The target is a galectin from Artiodactyla, the even-toed ungulates.

Target sequence: MDSLPNPYLQSVSLTVCYMVKIKANLLSPFGKNPELQVDFGTGTGQGGDIPFRFWYCDGIVVMNTLKDGSWGKEQKLHTEAFVPGQPFELQFLVLENEYQVFVNNKPICQFAHRLPLQSVKMLDVRGDIVLTSVDTL

Starting minibinder: NPPPPGTPAGRAIARALAYLRELLSEAHERRARHRRERLTGSRDPKEALREEQSDTRYIAIVERLIRRYQ

The two are predicted to dock like this:
Amino acid sequence: MDSLPNPYLQSVSLTVCYMVKIKANLLSPFGKNPELQVDFGTGTGQGGDIPFRFWYCDGIVVMNTLKDGSWGKEQKLHTEAFVPGQPFELQFLVLENEYQVFVNNKPICQFAHRLPLQSVKMLDVRGDIVLTSVDTL
Amino acid sequence: NPPPPGTPAGRAIARALAYLRELLSEAHERRARHRRERLTGSRDPKEALREEQSDTRYIAIVERLIRRYQ
């Protein structure tokens, strides 16, 4: 079974209780800590707003918003949820006031909406991964 | 009052609740397994207890989300 494209781009329209489930294998590249990035973007191409970026590398998750060309305040946490060379399931549940993030069916963090959730039009999944599925519900 | 089940918003809520209830069931099963491992000595009891406590916290989080949307 072949993997999905990387980067993976999909048009979306978020509502309260919209869910994204991503299944992938995290790579273990020589000499590099693998990175994973998921953007809930506006779909206006390069330079457009990014209501929610989820970025992972080396045991650290960084979440932020890009608005009018400027990044807001970073929200960081440490996590052991991702293991290089291992498969993972990453889920985003869009809630009224925040995104709830789960890894391998365990809640790990939340990110409060800084831009309206209705402004998200594009899902962008990329990084040092082999992407096996993206399900939107 | 929640949206009617036949609407797109109602269907999204129903799907999210089904997912959250599945996560809750898995967390309870996992916690019960770690409790058995601790009590029978089949695993380091400190590690098993840490996993039980982690699942207790996850259960509380998921239960709160379910209550918020049901």

All the structures and outcomes here come from model predictions, and none has been measured.

## Candidate 1: Y69→F

Y69, at the end of the binder's second helix, rests against target V16, C17 and L95 and hydrogen-bonds to the backbone of target E96. The swap removes only its hydroxyl. Bottom line on Y69→F: much poorer predicted binding than the starting design, which stays the parent (the best design so far, and the one each swap is made on).

The variant has no reliable placement on the target, so there are no new contacts to read. The lost hydrogen bond is an obvious suspect, but this result does not establish it as the cause.

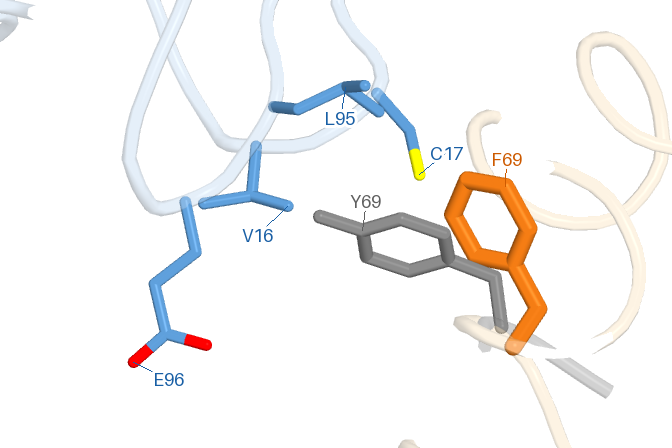
Y69→F beside target V16, C17, L95 and E96, with the old side chain in gray, the new one in orange and target residues in blue. These views use one predicted model apiece and draw its polar contacts as dashes; some don't hold up in repeat predictions, and the text doesn't count them.

## Candidate 2: A12→V

A12, on the binder's first helix, touches target C17. Under A12→V, predicted affinity for the target drops sharply.

Again the model cannot settle on a bound arrangement. Valine adds two methyl groups close to the backbone and is less suited to a helix than alanine, so crowding or a less stable helix could be responsible. The parent keeps A12.

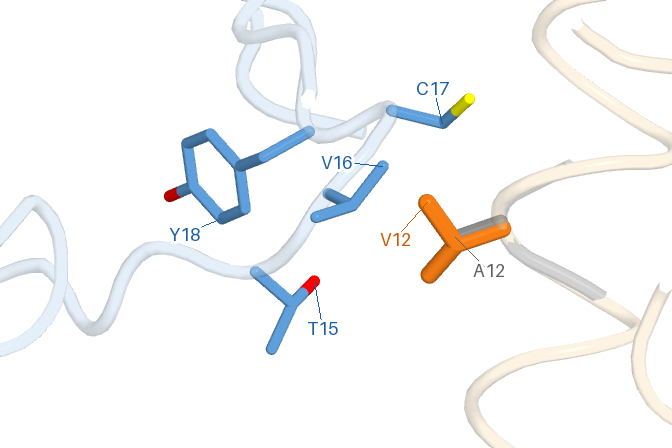
A12→V, overlaid on the parent's pose, with target T15, V16, C17 and Y18.

## Candidate 3: L23→H

Further along the first helix, L23 lies against target F102 and N105. The L23→H variant is predicted to bind the target worse, and is dropped.

Its position on the target is uncertain. One possibility is that a rigid, polar imidazole fits poorly in the space beside the target's phenyl ring.

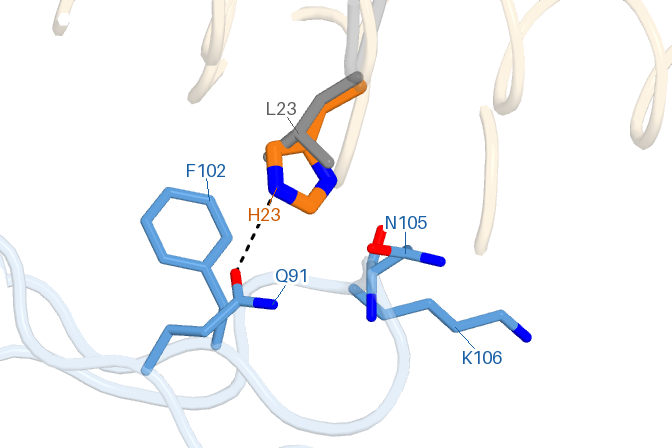
L23→H with target Q91, F102, N105 and K106.

## Candidate 4: S54→E

S54 sits on the second helix and makes no consistent contact with the target. Bottom line on S54→E: improved binding in the prediction, so this becomes the parent.

The glutamate only grazes target K106, while binder Y19 picks up a hydrogen bond to target N105. Attraction between the carboxylate and the lysine is a plausible reason, especially as binder R30 puts an unfavorable positive charge near that same lysine. Opposite charges can help without forming a close salt bridge.

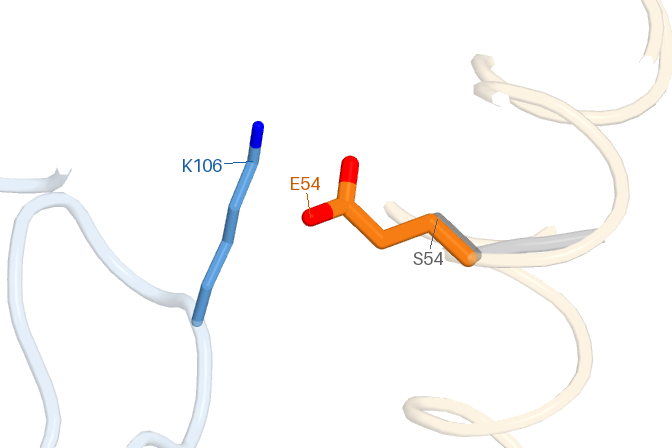
S54→E with target K106.

## Candidate 5: Y19→F

On the first helix, binder Y19 nestles against target M19, Q91 and F102, and now hydrogen-bonds to both Q91 and N105. Under Y19→F, modelled affinity goes up, and F19 joins E54 in the parent.

Phenylalanine keeps all three packing partners and gives up both hydrogen bonds. The ring seems to be the useful part. A hydroxyl must shed water to enter an interface, and these bonds may not have repaid that cost.

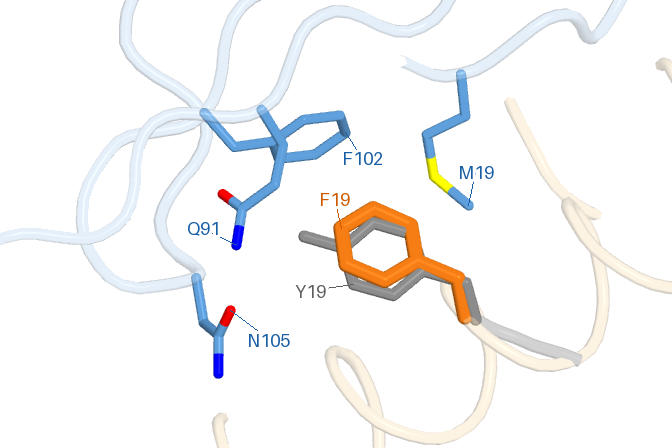
Y19→F with target M19, Q91, F102 and N105.

## Candidate 6: E26→T

E26, on the first helix, hydrogen-bonds to target N105. The E26→T variant is expected to bind about as well as the parent, which stays unchanged.

The shorter threonine has no lasting contact with the target. The bond to this loop asparagine apparently contributes little, perhaps because water can satisfy both partners.

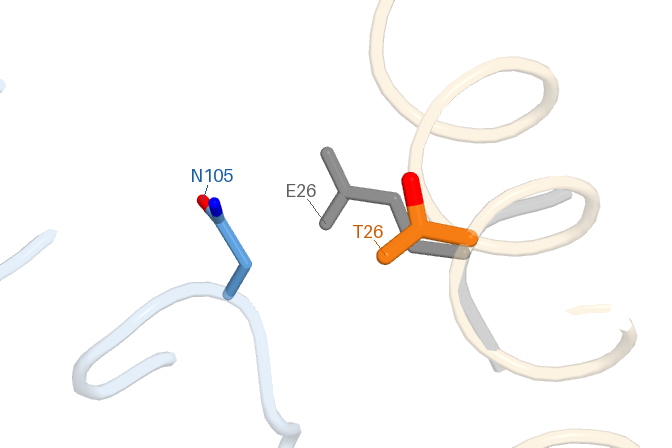
E26→T with target N105.

## Candidate 7: Y69→V

This swap removes the whole ring of binder Y69, which contacts target V16, C17 and L95 and bonds to the E96 backbone. Bottom line on Y69→V: predicted binding essentially unaffected, and the parent keeps tyrosine.

Valine touches only target C17, while binder L65 gains a contact with target F102 that may compensate. So the hydrogen bond is dispensable here, and its loss alone is a poor explanation for Y69→F. The two swaps were made on different parents, and the contacts do not explain the gap between them.

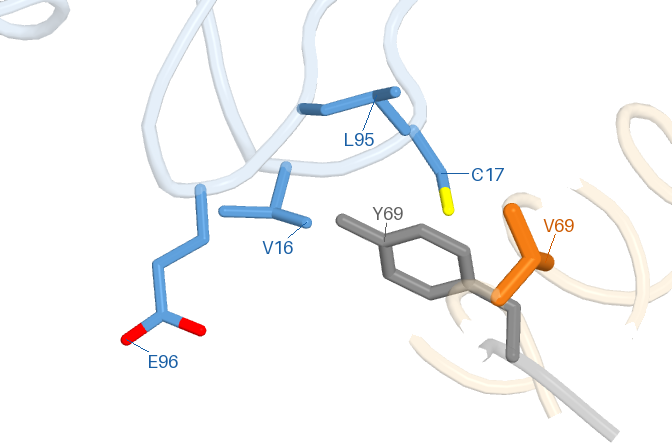
Y69→V with target V16, C17, L95 and E96.

## Candidate 8: L20→Y

In the parent, L20 on the first helix meets L93 and F102, two hydrophobic residues on the target's strands. Under L20→Y, computed affinity falls a long way.

No dependable bound structure emerges. Tyrosine is probably too long and rigid for this spot, and it would bring a hydroxyl into nonpolar surroundings. Leucine stays.

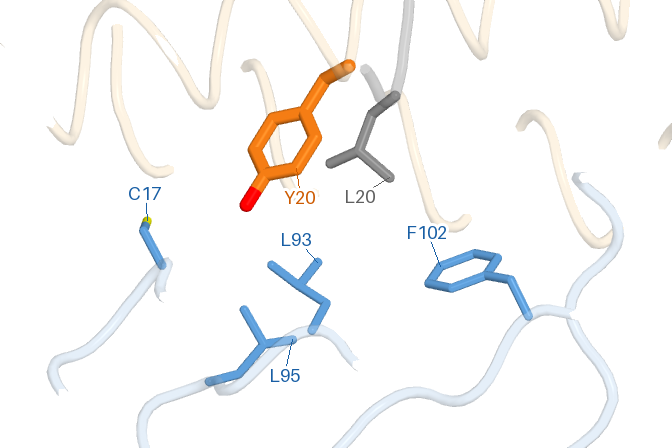
L20→Y with target C17, L93, L95 and F102.

## Candidate 9: F19→L

Binder F19 spans target M19, Q91 and F102, and leucine is a smaller hydrophobic substitute. The F19→L variant is predicted to bind far worse, so F19 remains.

Leucine still reaches target M19 and Q91 but misses F102, and binder L20 loses F102 as well. Taken with Y19→F, this suggests that the position needs the reach and flat face of an aromatic ring, beyond simple hydrophobicity.

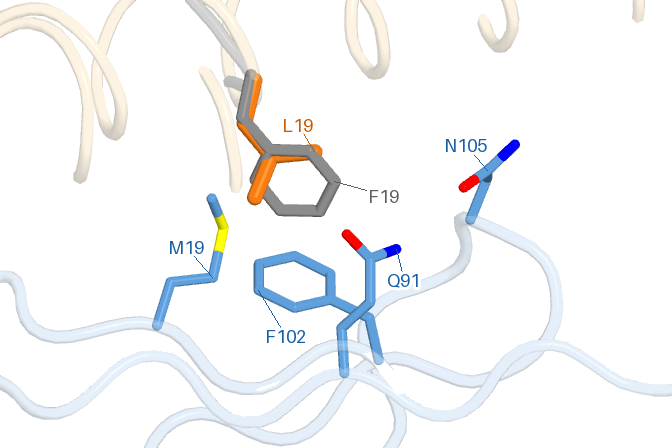
F19→L with target M19, Q91, F102 and N105.

## Candidate 10: I13→H

I13 is one of several first-helix residues touching target C17. Bottom line on I13→H: modelled binding about the same, and the swap is not carried forward.

Histidine keeps the C17 contact despite its different shape and polarity. This position may be exposed enough to accept either side chain.

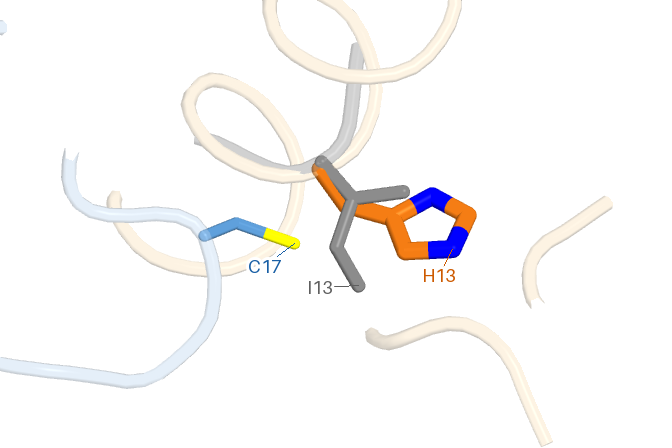
I13→H with target C17.

## Candidate 11: L65→A

L65, on the second helix, leans on Q100 in a target strand. Under L65→A, predicted affinity goes down steeply, so the parent keeps leucine.

Alanine loses Q100 and only brushes target L95, and binder I61 comes away from target P107. Leucine's bulk probably helps seat this stretch of helix. Its partner is polar at the tip, but glutamine also offers methylene groups to pack against.

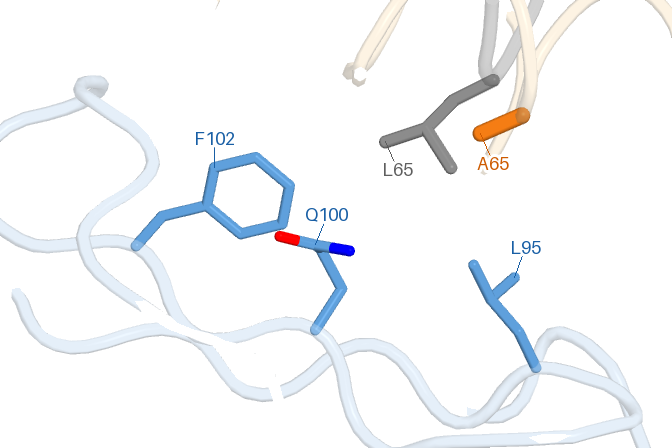
L65→A with target L95, Q100 and F102.

## Candidate 12: R68→F

R68, near the end of the second helix, forms a salt bridge with target E98. The R68→F variant binds much worse in the model and is set aside.

The salt bridge is gone, and the ring makes only glancing contact with target E96. An uncharged, greasy side chain likely has little to offer between these two glutamates.

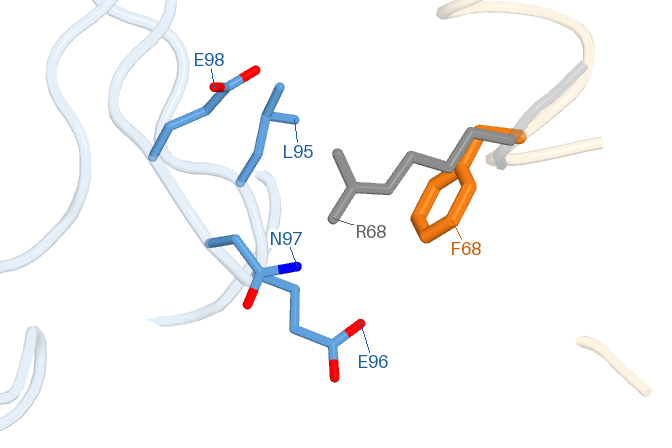
R68→F with target L95, E96, N97 and E98.

## Candidate 13: A16→F

Binder A16, on the first helix, sets its methyl group against target C17. Bottom line on A16→F: far poorer predicted binding, and alanine stays.

The ring reaches target C17, M19, L93 and L95, and binder L65 gains target L95. However, binder L20 loses target L93 and F102, and L65 loses target Q100. The ring seems to act as a wedge, collecting contacts of its own while displacing more valuable ones.

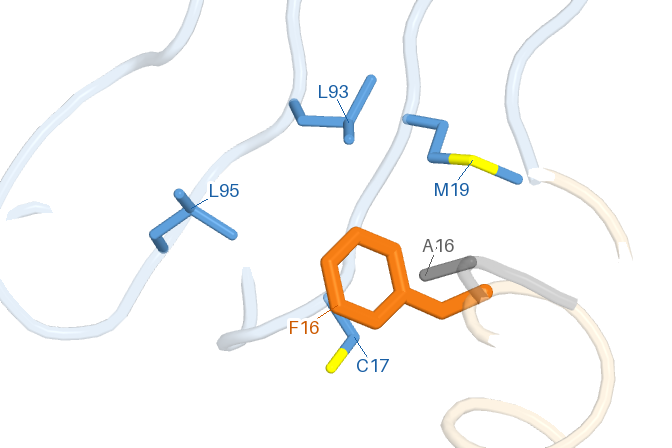
A16→F with target C17, M19, L93 and L95.

## Candidate 14: L23→Y

Binder L23, still touching target F102 and N105, is exchanged for a large aromatic residue. Under L23→Y, expected affinity drops heavily, leaving the parent as it is.

Tyrosine contacts target N105 and P107 and hydrogen-bonds to the N105 backbone, but leaves F102. Binder L20 also loses F102, and binder E26 loses its bond to N105. The ring probably pushes the helix out of place, at a cost that outweighs both the new bond and the separation of binder R30 from target K106.

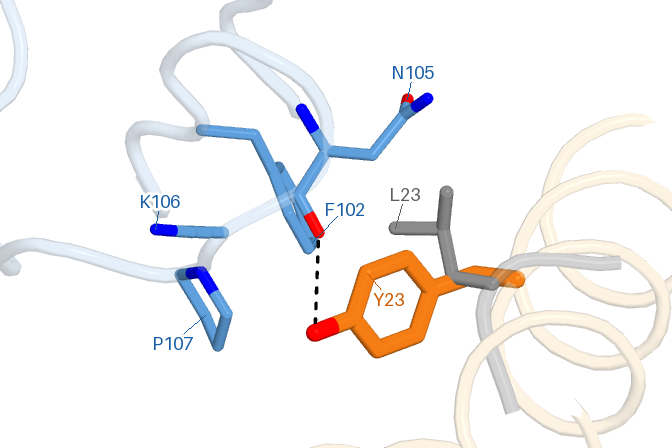
L23→Y with target F102, N105, K106 and P107.

## Candidate 15: R68→H

Here binder R68, the salt-bridge partner of target E98, becomes a shorter polar residue. The R68→H variant is predicted to bind worse, so arginine is retained.

Histidine hydrogen-bonds to target E96 instead. That may be why the penalty is milder than with phenylalanine, but a mostly neutral ring appears unable to replace arginine's charge and reach.

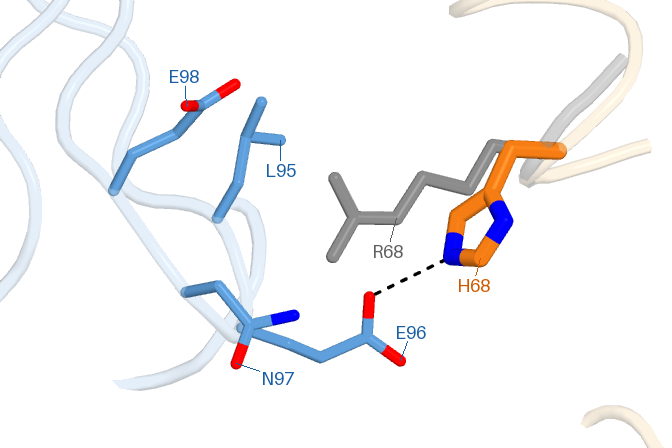
R68→H with target L95, E96, N97 and E98.

## Candidate 16: L23→A

This swap trims binder L23, which contacts target F102 and N105, to a methyl group. Bottom line on L23→A: improved predicted binding, and A23 enters the parent alongside F19 and E54.

Alanine keeps only the N105 contact. Since histidine and tyrosine both did worse than leucine, limited space is a consistent explanation. A small residue may let the helix settle while binder F19 and L20 cover target F102.

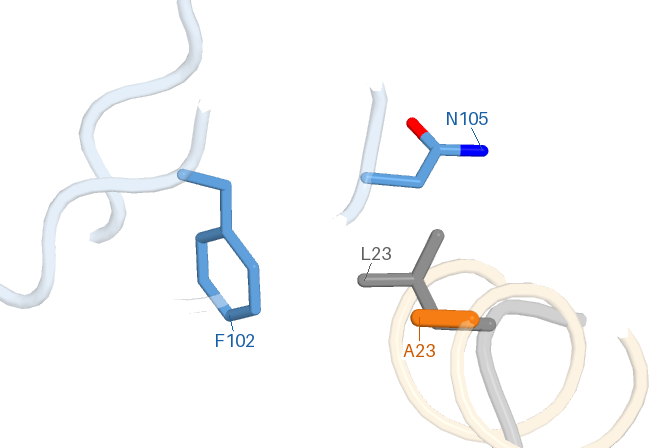
L23→A with target F102 and N105.

## Candidate 17: Y58→S

Y58, on the second helix, lies across target K106 and P107. Under Y58→S, computed affinity holds roughly steady, and the parent is unchanged.

Serine keeps P107 but loses K106, and binder A12 slips off target C17. Neither lost contact appears essential in this background.

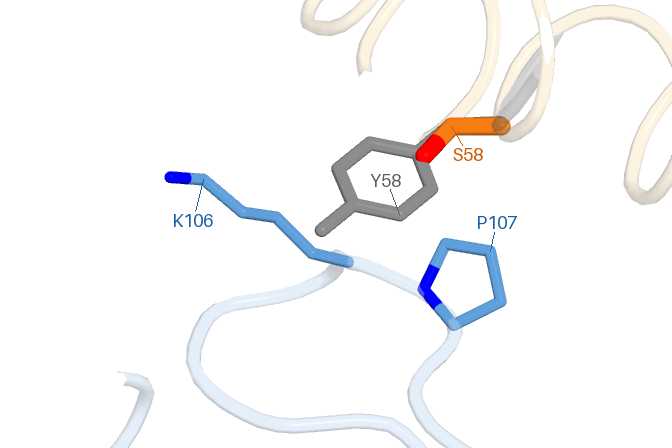
Y58→S with target K106 and P107.

## The resulting design

The best design overall is Y19→F/L23→A/S54→E, which is predicted to bind far better than the start.

Final sequence: NPPPPGTPAGRAIARALAFLREALSEAHERRARHRRERLTGSRDPKEALREEQEDTRYIAIVERLIRRYQ

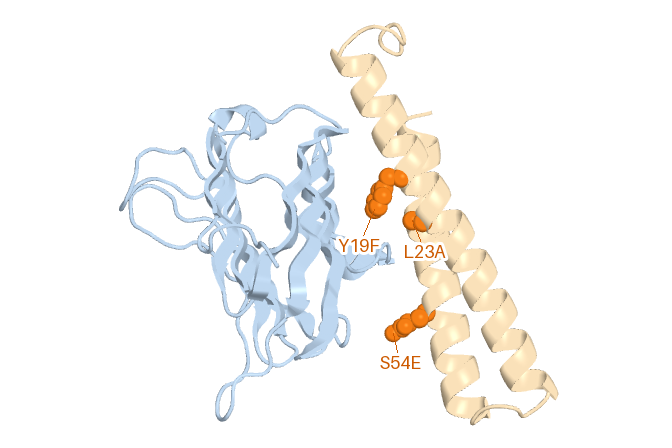
The whole final complex, with the target in pale blue, the binder in pale orange and the side chains from Y19→F/L23→A/S54→E as orange spheres.

The predictions favor a binder that covers the strand surface around target M19, Q91, L93 and F102 with closely fitting nonpolar side chains. On the first helix, that means phenylalanine at 19 and leucine at 20, flanked by alanines at 12, 16 and 23. Larger residues at those flanking positions all did worse, even when they made extra contacts.

On the second helix, the predictions favor leucine at 65 against target Q100, arginine at 68 paired with target E98, and glutamate at 54 near target K106. The final model also shows binder I61 and V62 on target P107 and a salt bridge from binder R50 to target E80, though no swap tested these. Binder positions 13, 26 and 58 each tolerated the one substitute tried. Position 69 is less clear, having accepted valine but not phenylalanine on different parents, so tyrosine is the cautious choice.

By these predictions, the things to avoid in the binder are added bulk at 12, 16, 20 or 23, a smaller side chain at 19 or 65, and loss of the positive charge at 68.